# Design review: a nanobody against UPF0102 protein GX806_03285

The surface under review on UPF0102 protein GX806_03285 was a stretch of strand with exposed backbone, together with neighbouring helices and a loop. It offered a patch of aliphatic and aromatic side chains, bordered by arginines and lysines.

Target sequence: MWSALKRRWSGRGPTGGGTRWTLGRWGEAQAEKFLKQKGYTILGRRMRIGRRDEIDLLARDGQTLVYVEVKTRPHEAFSRPAAAVHQAQRRNLSRAAVRYLKALKNPPRTFRFDVLEVIGGPDQPPRMRHIENAFALDRRYRVP

Starting nanobody (VHH) sequence: EVQLVESGGGLVQAGGSLRLSCVASGITISNRAMAWYRQPPGNERDWVATIEAPFTFYADSVKGRFTVSRDNAKNTLYLQMNSLEPEDTATYYCWDSDNDIWGQGTLVTVSS

The two are predicted to dock like this:
């Protein structure tokens, strides 16, 4: 069902040049483009925090630090609500976010967790569904 | 006034190295989120690297070849670029997240 995110395309990507593509990497590129058009500034992609945690996209919306989980799907046919982020994913992203924030000397005053759903593939314009504040920080974690 | 001024760009052969500098004035850069972006000819600005101590992050295309760092005594952000490829040809910009300001850019041209 959700294994479509592991699908790979051989050959040229949307920009050409013989680049290998996955649906997930394409989706992350579309999400980044969408956020830039909304006026966000991208701080990084696929950011590894510690040994085990990774943030798909980290961005600034004004003074707010935005942790973005990108969900890429080829079709709506097996769609779940955008807020359907598993408890384990919420916990892992919360841990990564707190670890990142606690290490900063001058952390941003506010932050939030967003989900950005990208529906489609490289051969057609994607449908975008941006869910701001998609979930709260896991109760096990505190920020400074 | 807050300003960022990039320098160190130029023409270099494929496989070569360059070090870019971004000198800040009007702010102290230590412990700020700062980033390098690049704009290839005819393309949009694309993220390259971010430093926010103790973290550094890199785009996949430059990971292992580029290193972002800073010298707090000189109030300067650096991008060390090794094993340069023609695809690295771009105008490089530094960016300060807190003030949302950009430098003027420095051109890097990598010839084959």
């Amino acid at each position: 069902m959700w294994s479509a995110l592991k699908r790979r395309w051989s050959g040229r990507g949307p920009t050409g040049g013989g680049t290998r593509w996955t649906l997930g990497r394409w989706g992350e590129a579309q999400a980044e483009k969408f956020l830039k058009q909304k006026g966000y500034t991208i701080l990084g992609r696929r950011m590894r925090i510690g040994r085990r945690d990774e943030i798909d996209l980290l961005a600034r919306d004004g003074q707010t630090l935005v942790y973005v989980e990108v969900k890429t799907r080829p079709h709506e046919a097996f769609s779940r609500p955008a807020a359907a982020v598993h408890q384990a994913q919420r916990r892992n992203l919360s841990r990564a976010a707190v670890r990142y924030l606690k290490a900063l000397k001058n952390p941003p005053r506010t932050f939030r967790f967003d989900v950005l759903e990208v529906i489609g593939g490289p051969d057609q314009p994607p449908r975008m569904r941006h869910i701001e504040n998609a979930f709260a920080l896991d109760r096990r974690y505190r920020v400074p | 006034e807050v300003q960022l001024v990039e320098s160190g760009g130029g023409l270099v052969q494929a496989g070569g190295s360059l070090r870019l500098s971004c000198v800040a004035s009007g702010i102290t850069i230590s412990n700020r989120a700062m980033a390098w972006y690049r704009q290839p000819p005819g393309n949009e600005r694309d993220w390259v690297a971010t430093i926010e101590a103790p973290f550094t992050f890199y785009a996949d295309s430059v990971k292992g070849r580029f290193t972002v760092s800073r010298d707090n005594a000189k109030n300067t952000l650096y991008l060390q670029m090794n094993s340069l490829e023609p695809e690295d040809t771009a105008t490089y910009y530094c960016w300060d997240s807190d003030n949302d300001i950009w430098g003027q850019g420095t051109l890097v041209t990598v010839s084959s």

Residues are numbered sequentially along each chain, not by an antibody scheme. All structures and binding effects were computed and would need confirmation by experiment.

In the starting model, the binder's framework Tyr37 hydrogen-bonded to the backbone of target Ile42, while framework Trp47 and CDR2 Thr50 bonded to that of target Leu43. CDR2 residues Glu52, Pro54, Phe55 and Phe57 covered the patch formed by target Met47, Ile49, Tyr100, Ala103 and Leu104. CDR1 reached target Lys105, and CDR3 met target Thr41, Leu43 and Arg60.

A script chose the changes. Each candidate was built from, and compared with, the current lead, meaning the best design up to that point.

## 1. Glu52→Ser

Per the model, Glu52→Ser in CDR2 probably enhanced recognition of the target by a wide margin. The glutamate had hydrogen-bonded to target Tyr100 and rested against Leu104. Serine gave up Leu104 but kept the hydrogen bond and packed against Tyr100 itself, while binder Phe55 gained contact with target Ile49. A small, neutral hydroxyl plausibly supplied the bond without the cost of burying a charge beside hydrophobic residues. This candidate became the current lead.

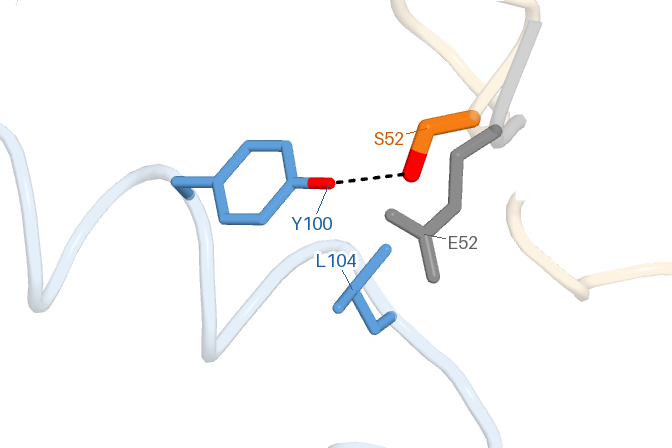
Binder Glu52→Ser, with the old side chain in gray, the new one in orange, and target Tyr100 and Leu104 in blue. The close-ups each come from a single predicted structure, whose polar contacts are dashed; the text goes by what most predictions agree on, which may be fewer bonds.

## 2. Phe57→Thr

With Phe57→Thr in the binder's CDR2, predicted affinity decreased sharply relative to the current lead. The phenyl ring had lain against target Met47, Ile49 and Tyr100, and without it the binder could not be placed reliably. Threonine offers much less nonpolar surface, so this version of the loop may have depended on the ring to seat it. The change was not kept.

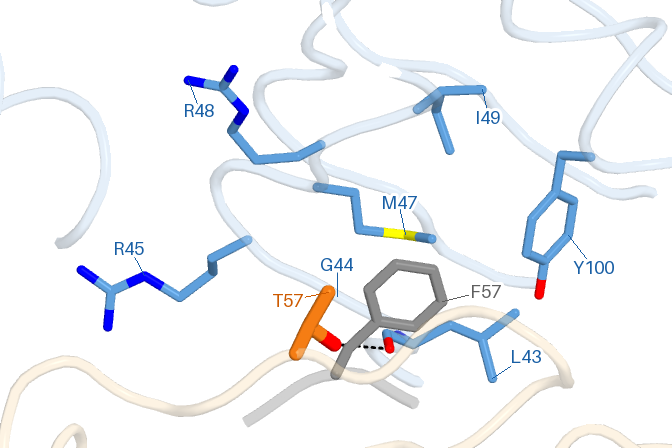
Binder Phe57→Thr, shown with target residues including Met47, Ile49 and Tyr100.

## 3. Ala53→Gly and Phe55→Tyr

With Ala53→Gly and Phe55→Tyr made together in CDR2, affinity for the target was expected to increase. Binder position 53 only grazed target Ala103 and Leu104 in either form, and Tyr55 retained the phenylalanine's packing against target Ile49, Tyr100 and Ala103. Elsewhere, binder Asn31 gained a backbone-to-backbone hydrogen bond with target Lys105. Binder Asp46 lost both an unfavourable approach to target Glu32 and a salt bridge to target Arg45, and binder Asp98 lost its bridge to target Arg60.

Glycine allows more backbone conformations and tyrosine adds a polar tip to the ring, so either could have helped the loop settle. Both were carried into the new lead.

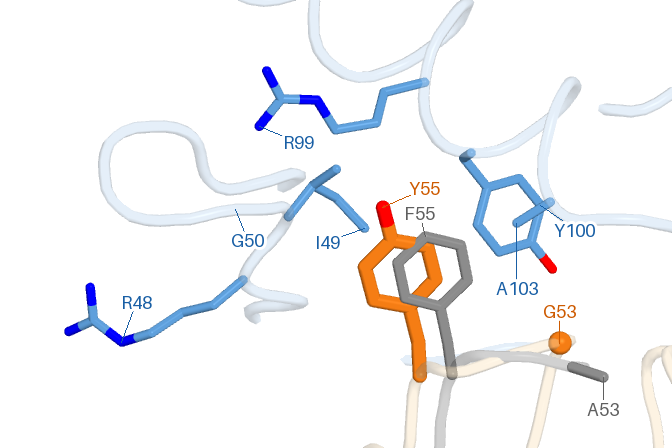
Binder Ala53→Gly and Phe55→Tyr, shown with target residues including Ile49, Tyr100 and Ala103.

## 4. Phe57→Thr

The change was again Phe57→Thr, now alongside Gly53 and Tyr55, and the binder's modelled hold on the target became tighter. In this background Phe57 had contacted target Met47, Arg48 and Ile49, but no longer Tyr100. Threonine sat against target Gly44 and Met47 and hydrogen-bonded to the backbone of target Arg45. Binder Tyr55 extended its packing to target Met47, binder Trp47 reached target Ile42, and binder Asp60 formed a salt bridge with target Arg45.

The same substitution had thus given opposite results in two backgrounds. The intervening pair of changes probably made the ring dispensable, freeing position 57 to engage the strand backbone. This candidate became the current lead.

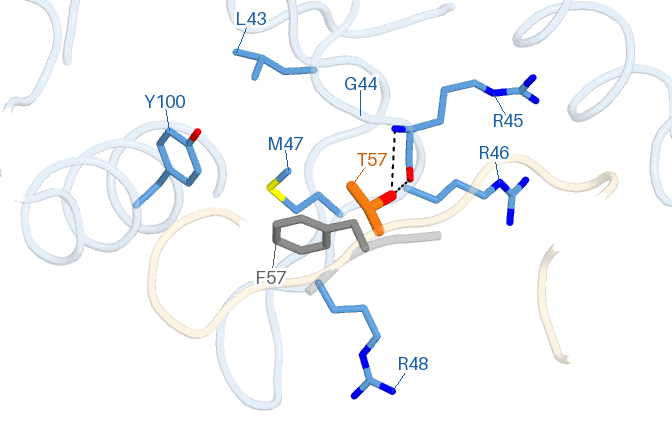
Binder Phe57→Thr, shown with target residues including Gly44, Arg45 and Met47.

## 5. Tyr55→Leu

Tyr55→Leu in CDR2 registered as a large predicted regression from the current lead. The tyrosine had spanned target Met47 and Ile49 on the strand and Tyr100 and Ala103 on the helix. With leucine, no dependable complex emerged. Its shorter, branched side chain probably could not bridge those surfaces as a flat ring did, and Tyr55 stayed.

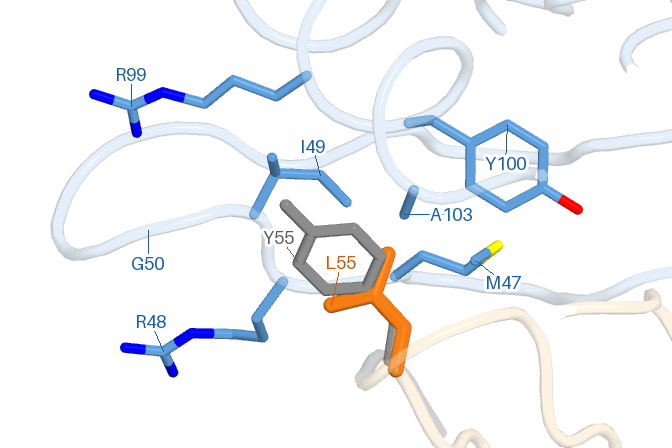
Binder Tyr55→Leu, shown with target residues including Met47, Ile49, Tyr100 and Ala103.

## 6. Tyr55→Met

Tyr55→Met on the binder sent computed binding far below the current lead. The binding arrangement was again uncertain, leaving no evidence that methionine could replace the ring between target Met47, Ile49, Tyr100 and Ala103. Methionine is longer and more flexible than leucine, so the two results together suggested a need for aromatic shape as well as hydrophobicity. The candidate was dropped.

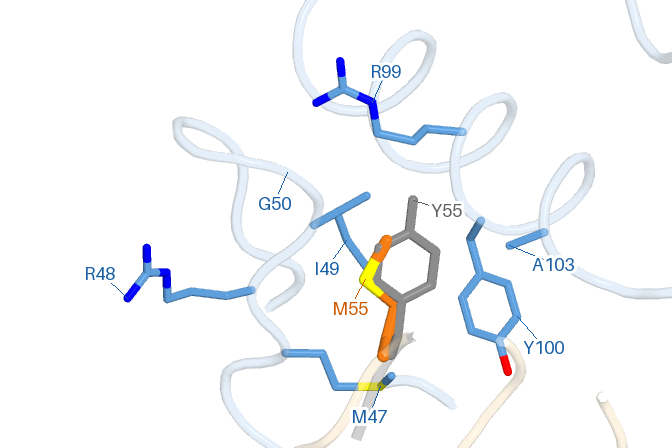
Binder Tyr55→Met, with target Met47, Ile49, Tyr100 and Ala103 among the residues drawn.

## 7. Thr28→Asp and Arg32→Ser

According to the model, Thr28→Asp with Arg32→Ser in CDR1 probably impaired recognition of the target. Asp28 turned a marginal contact with target Lys105 into a salt bridge. However, Ser32 had no stable partner where arginine had brushed target Leu104 and Asn106, and binder Asn31 stopped packing against the target lysine. An exposed salt bridge may have been poor compensation for that packing, although the effects of the two changes could not be separated. Neither was kept.

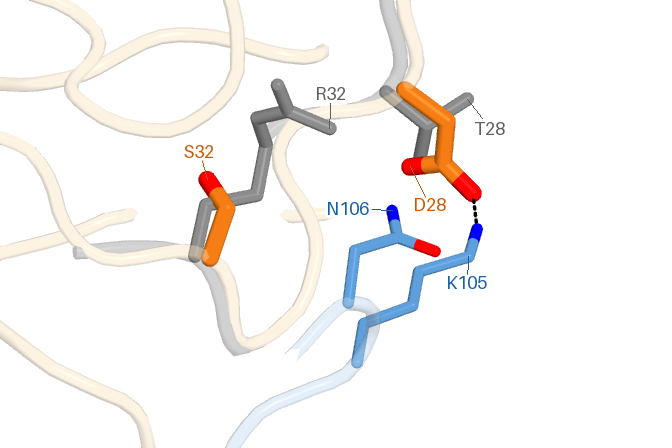
Binder Thr28→Asp and Arg32→Ser, shown with target Lys105 and Asn106.

## 8. Thr57→Tyr

For the Thr57→Tyr candidate, predicted affinity decreased greatly relative to the current lead. The binder adopted a different pose, with Tyr57 against target Leu43, Tyr100 and Leu104. The threonine's contacts with target Gly44, Met47 and the Arg45 backbone were gone. Phenylalanine had fitted here in earlier leads, so size alone was an incomplete explanation, but the longer, hydroxyl-tipped ring may have been harder to accommodate. Thr57 was retained.

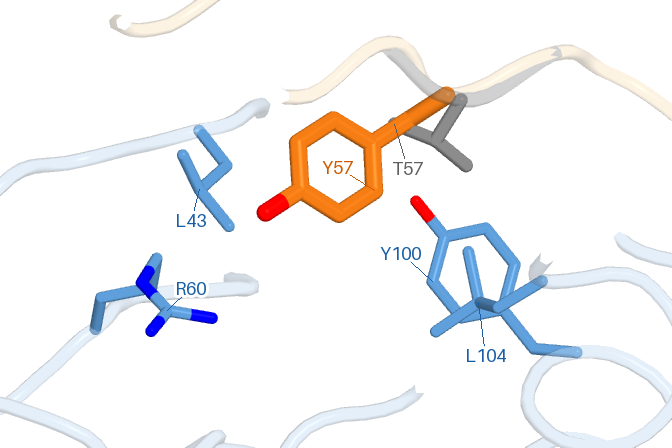
Binder Thr57→Tyr, with the old binder laid onto the new pose, beside target Leu43, Arg60, Tyr100 and Leu104.

## 9. Thr57→Ser

After Thr57→Ser, affinity for the target was expected to stay about where it was. Serine preserved the hydrogen bond to the backbone of target Arg45 and the contact with Met47, losing only the packing against target Gly44. This suggested that the hydroxyl on a short side chain mattered more than threonine's methyl group. The current lead stood.

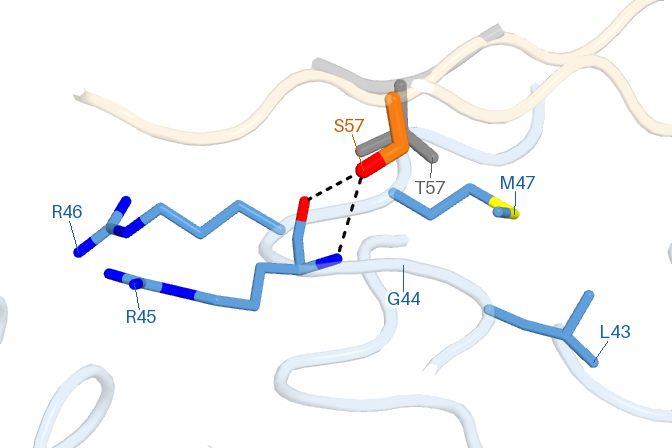
Binder Thr57→Ser, shown with target Leu43 through Met47.

## 10. Ser30→Asp

Ser30→Asp in CDR1 left the binder's predicted hold neither appreciably tighter nor looser. Serine had only skimmed target Lys105, whereas aspartate formed a salt bridge with it. At the rim of an interface, water competes for both charges and fixing a flexible lysine has a cost, which may explain why the pairing earned so little. The change was not carried forward.

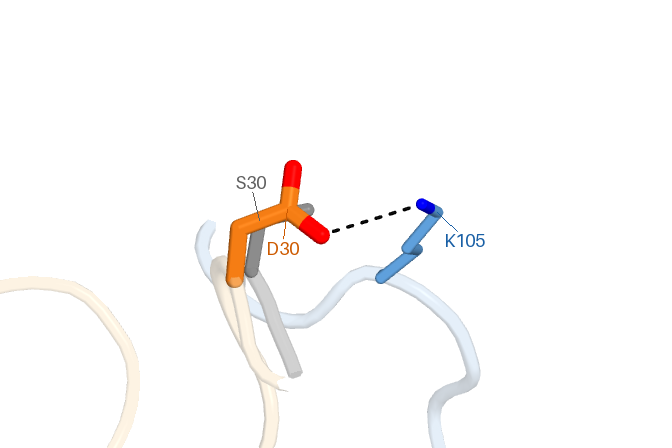
Binder Ser30→Asp, shown with target Lys105.

## 11. Asn31→Tyr and Ser97→Trp

Asn31→Tyr in CDR1 with Ser97→Trp in CDR3 was a computed regression from the current lead. Tyr31 kept the backbone bond and packing with target Lys105. Trp97 kept its backbone bond to target Arg60 and packed against target Leu43, Arg60, Leu65 and Pro108, but lost the serine's side-chain hydrogen bond. Binder Trp95 and Asp100 also gained contact with target Arg60, and binder Asp98 bonded to target Asn106.

The wider contact did not explain the decline. Losing the serine hydroxyl may have mattered, but either change could have been responsible, and both were dropped.

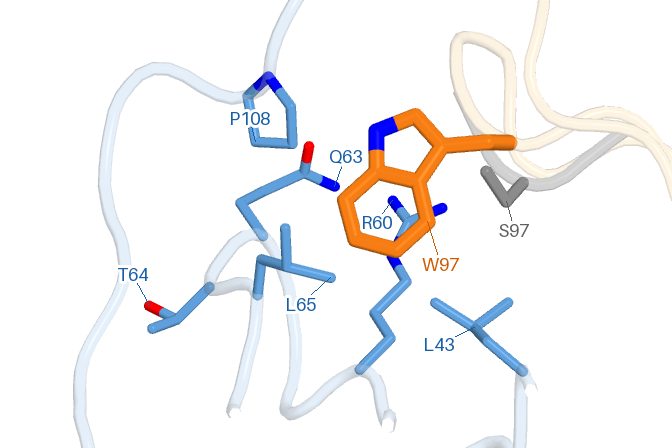
Binder Ser97→Trp, shown with target residues including Leu43, Arg60, Leu65 and Pro108.

## 12. Ser30→Tyr and Thr57→Glu

Ser30→Tyr and Thr57→Glu on the binder brought predicted binding down steeply against the current lead. No trustworthy placement was found, so the new contacts were unknown. Ser30 had been peripheral, whereas Thr57 had fitted against target Gly44, Met47 and the Arg45 backbone. A long, charged side chain in that space was a plausible cause, though Tyr30 was never tested alone. The current lead was kept.

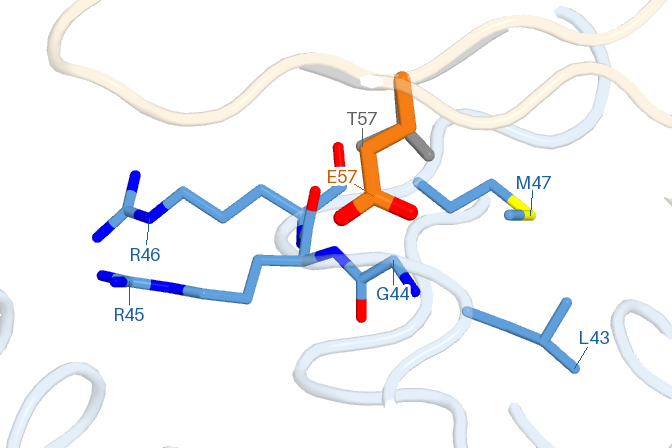
Binder Thr57→Glu, with the variant laid onto the earlier design's pose, beside target Leu43 through Met47.

## 13. Asn31→Leu and Thr57→Ser

Per the model, Asn31→Leu with Thr57→Ser probably left recognition of the target intact. Leu31 maintained the packing and backbone-to-backbone bond with target Lys105, an interaction that needs no side-chain amide. Ser57 again engaged target Met47 and the Arg45 backbone, and binder Tyr37 picked up contact with target Thr41. Since Ser57 alone had been roughly neutral, Leu31 appeared to be tolerated too. Neither change was adopted.

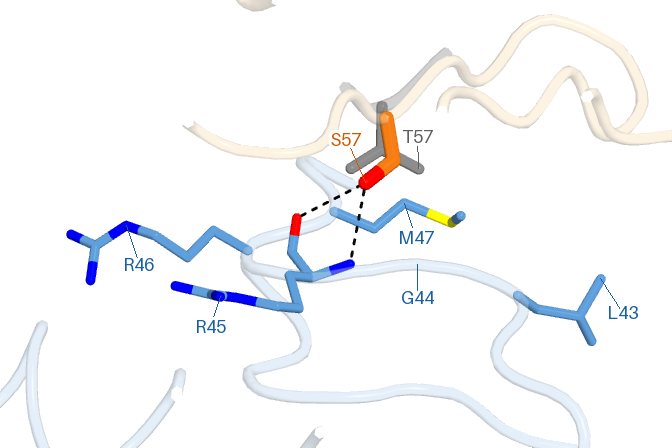
Binder Thr57→Ser, with target Gly44, Arg45 and Met47 among the residues drawn.

## 14. Ala33→Gly

With Ala33→Gly in CDR1, modelled affinity decreased drastically relative to the current lead. Alanine had made only glancing contact with target Leu43, Tyr100 and Leu104, yet the glycine candidate had no well-defined position on the target. Such light contacts did not account for so large an effect. The methyl group may have filled a small hydrophobic gap, or glycine may have loosened the local backbone. Ala33 stayed.

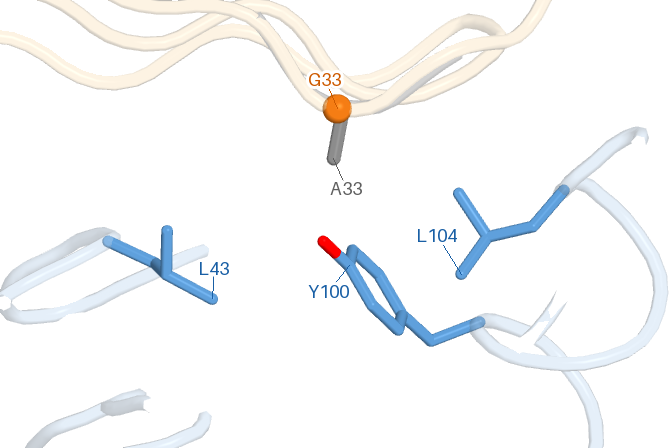
Binder Ala33→Gly, shown with target Leu43, Tyr100 and Leu104.

## 15. Tyr55→Arg and Thr57→Val

Given Tyr55→Arg and Thr57→Val together, affinity was expected to fall a long way. The binder shifted to another pose. Arg55 left the tyrosine's site, lay against target Leu104 and Pro108, bonded to the backbone of target Asn106 and approached the like charge of target Arg60. Val57 contacted target Tyr100 instead of the strand. The pair removed both an aromatic ring and a backbone-binding hydroxyl, and either loss could have unseated CDR2. The candidate was discarded.

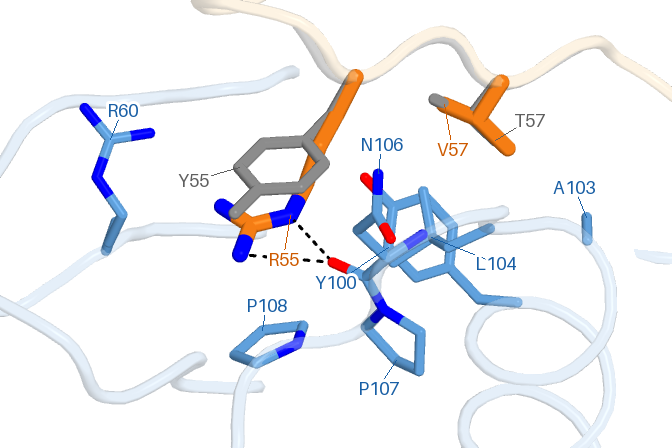
Binder Tyr55→Arg and Thr57→Val, with the old binder laid onto the new pose, beside target residues including Arg60, Tyr100, Leu104, Asn106 and Pro108.

## 16. Ser30→Asn

The change Ser30→Asn had essentially no effect on the binder's computed hold. Like serine, asparagine only just reached target Lys105. Together with the aspartate result, this pointed to an edge position with little preference among small polar residues. The current lead kept Ser30.

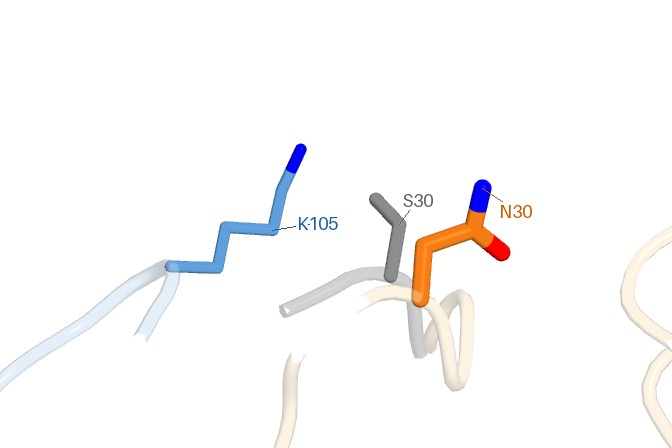
Binder Ser30→Asn, shown with target Lys105.

## 17. Ser52→Asp

Ser52→Asp in CDR2 came out as a predicted step back from the current lead. Serine had packed against and hydrogen-bonded to target Tyr100. Aspartate, in an altered pose, contacted target Leu43 and formed a salt bridge with target Arg60. Both acidic residues seen at this position had now fared worse than serine, consistent with a carboxylate being poorly suited to the site beside the target tyrosine. The change was not kept.

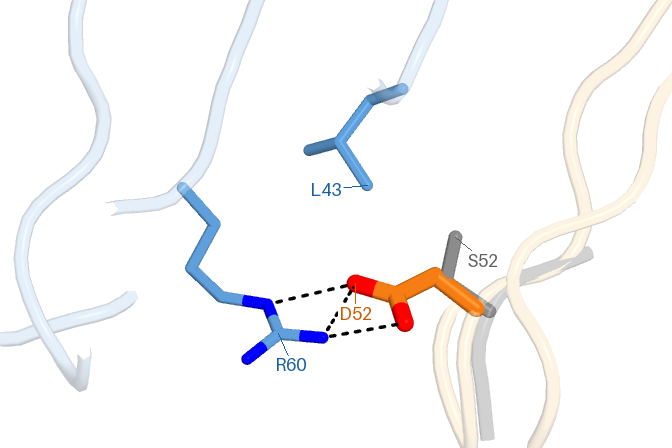
Binder Ser52→Asp, with the old binder laid onto the new pose, beside target Leu43 and Arg60.

## 18. Asn31→His and Pro54→Leu

Asn31→His in CDR1 and Pro54→Leu in CDR2 put modelled binding far below the current lead. Asn31 had engaged target Lys105 and Pro54 had rested on target Ala103, but the new complex was too uncertain to interpret. Position 31 had kept its contacts as leucine and as tyrosine, which made loss of the proline's backbone constraint the likelier cause, though no candidate isolated it. Both changes were rejected.

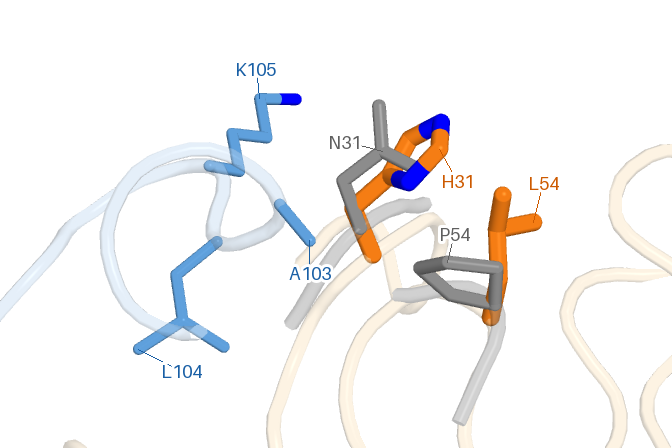
Binder Asn31→His and Pro54→Leu, shown with target Ala103, Leu104 and Lys105.

## The final design

Candidate 4 was the best overall, carrying Glu52→Ser, Ala53→Gly, Phe55→Tyr and Phe57→Thr, all in CDR2. Its predicted binding was far better than that of the starting design, and its interface was modelled with confidence.

Final sequence: EVQLVESGGGLVQAGGSLRLSCVASGITISNRAMAWYRQPPGNERDWVATISGPYTTYADSVKGRFTVSRDNAKNTLYLQMNSLEPEDTATYYCWDSDNDIWGQGTLVTVSS

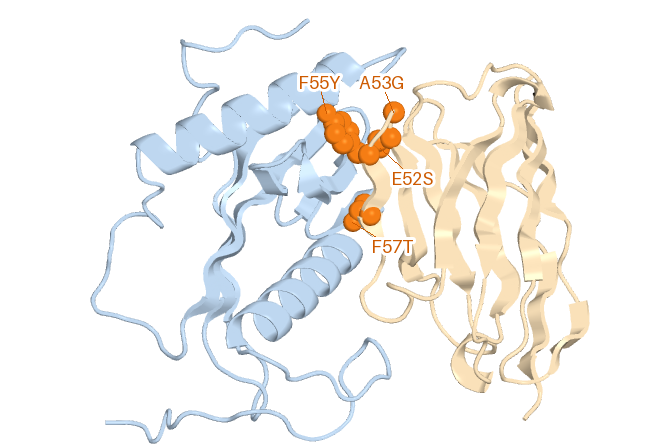
The whole final complex, with the target in pale blue, the binder in pale orange and the side chains that differ from the start as orange spheres.

## What this target wants from a binder

The predictions favoured a binder that hydrogen-bonded along the exposed strand and covered the adjacent hydrophobic patch. Binder Tyr37, Trp47 and Thr50 engaged the backbone of target Ile42 and Leu43, binder Trp95 covered target Thr41 and Leu43, and binder Asp46 and Asp60 paired with target Lys36 and Arg45, respectively. These positions were never varied, so their importance was inferred from contacts alone.

The clearest preferences lay in CDR2: a small, neutral hydroxyl at 52 beside target Tyr100, and an aromatic ring at 55 between strand and helix. At 57 the predictions favoured threonine or serine bonded to the backbone of target Arg45, but threonine helped only once Gly53 and Tyr55 were present. A rejected change could therefore merit another test after its neighbours had changed. The results also supported keeping binder Ala33 and, on the weaker evidence of paired changes, Pro54 and Ser97.

The predictions disfavoured acidic residues at binder position 52, leucine or methionine at 55, tyrosine at 57 and glycine at 33. Charged residues at 55 and 57 were suspect, though tested only in pairs. Binder position 30 accepted small polar residues and 31 accepted leucine, but no candidate that added a salt bridge to target Lys105 improved predicted binding.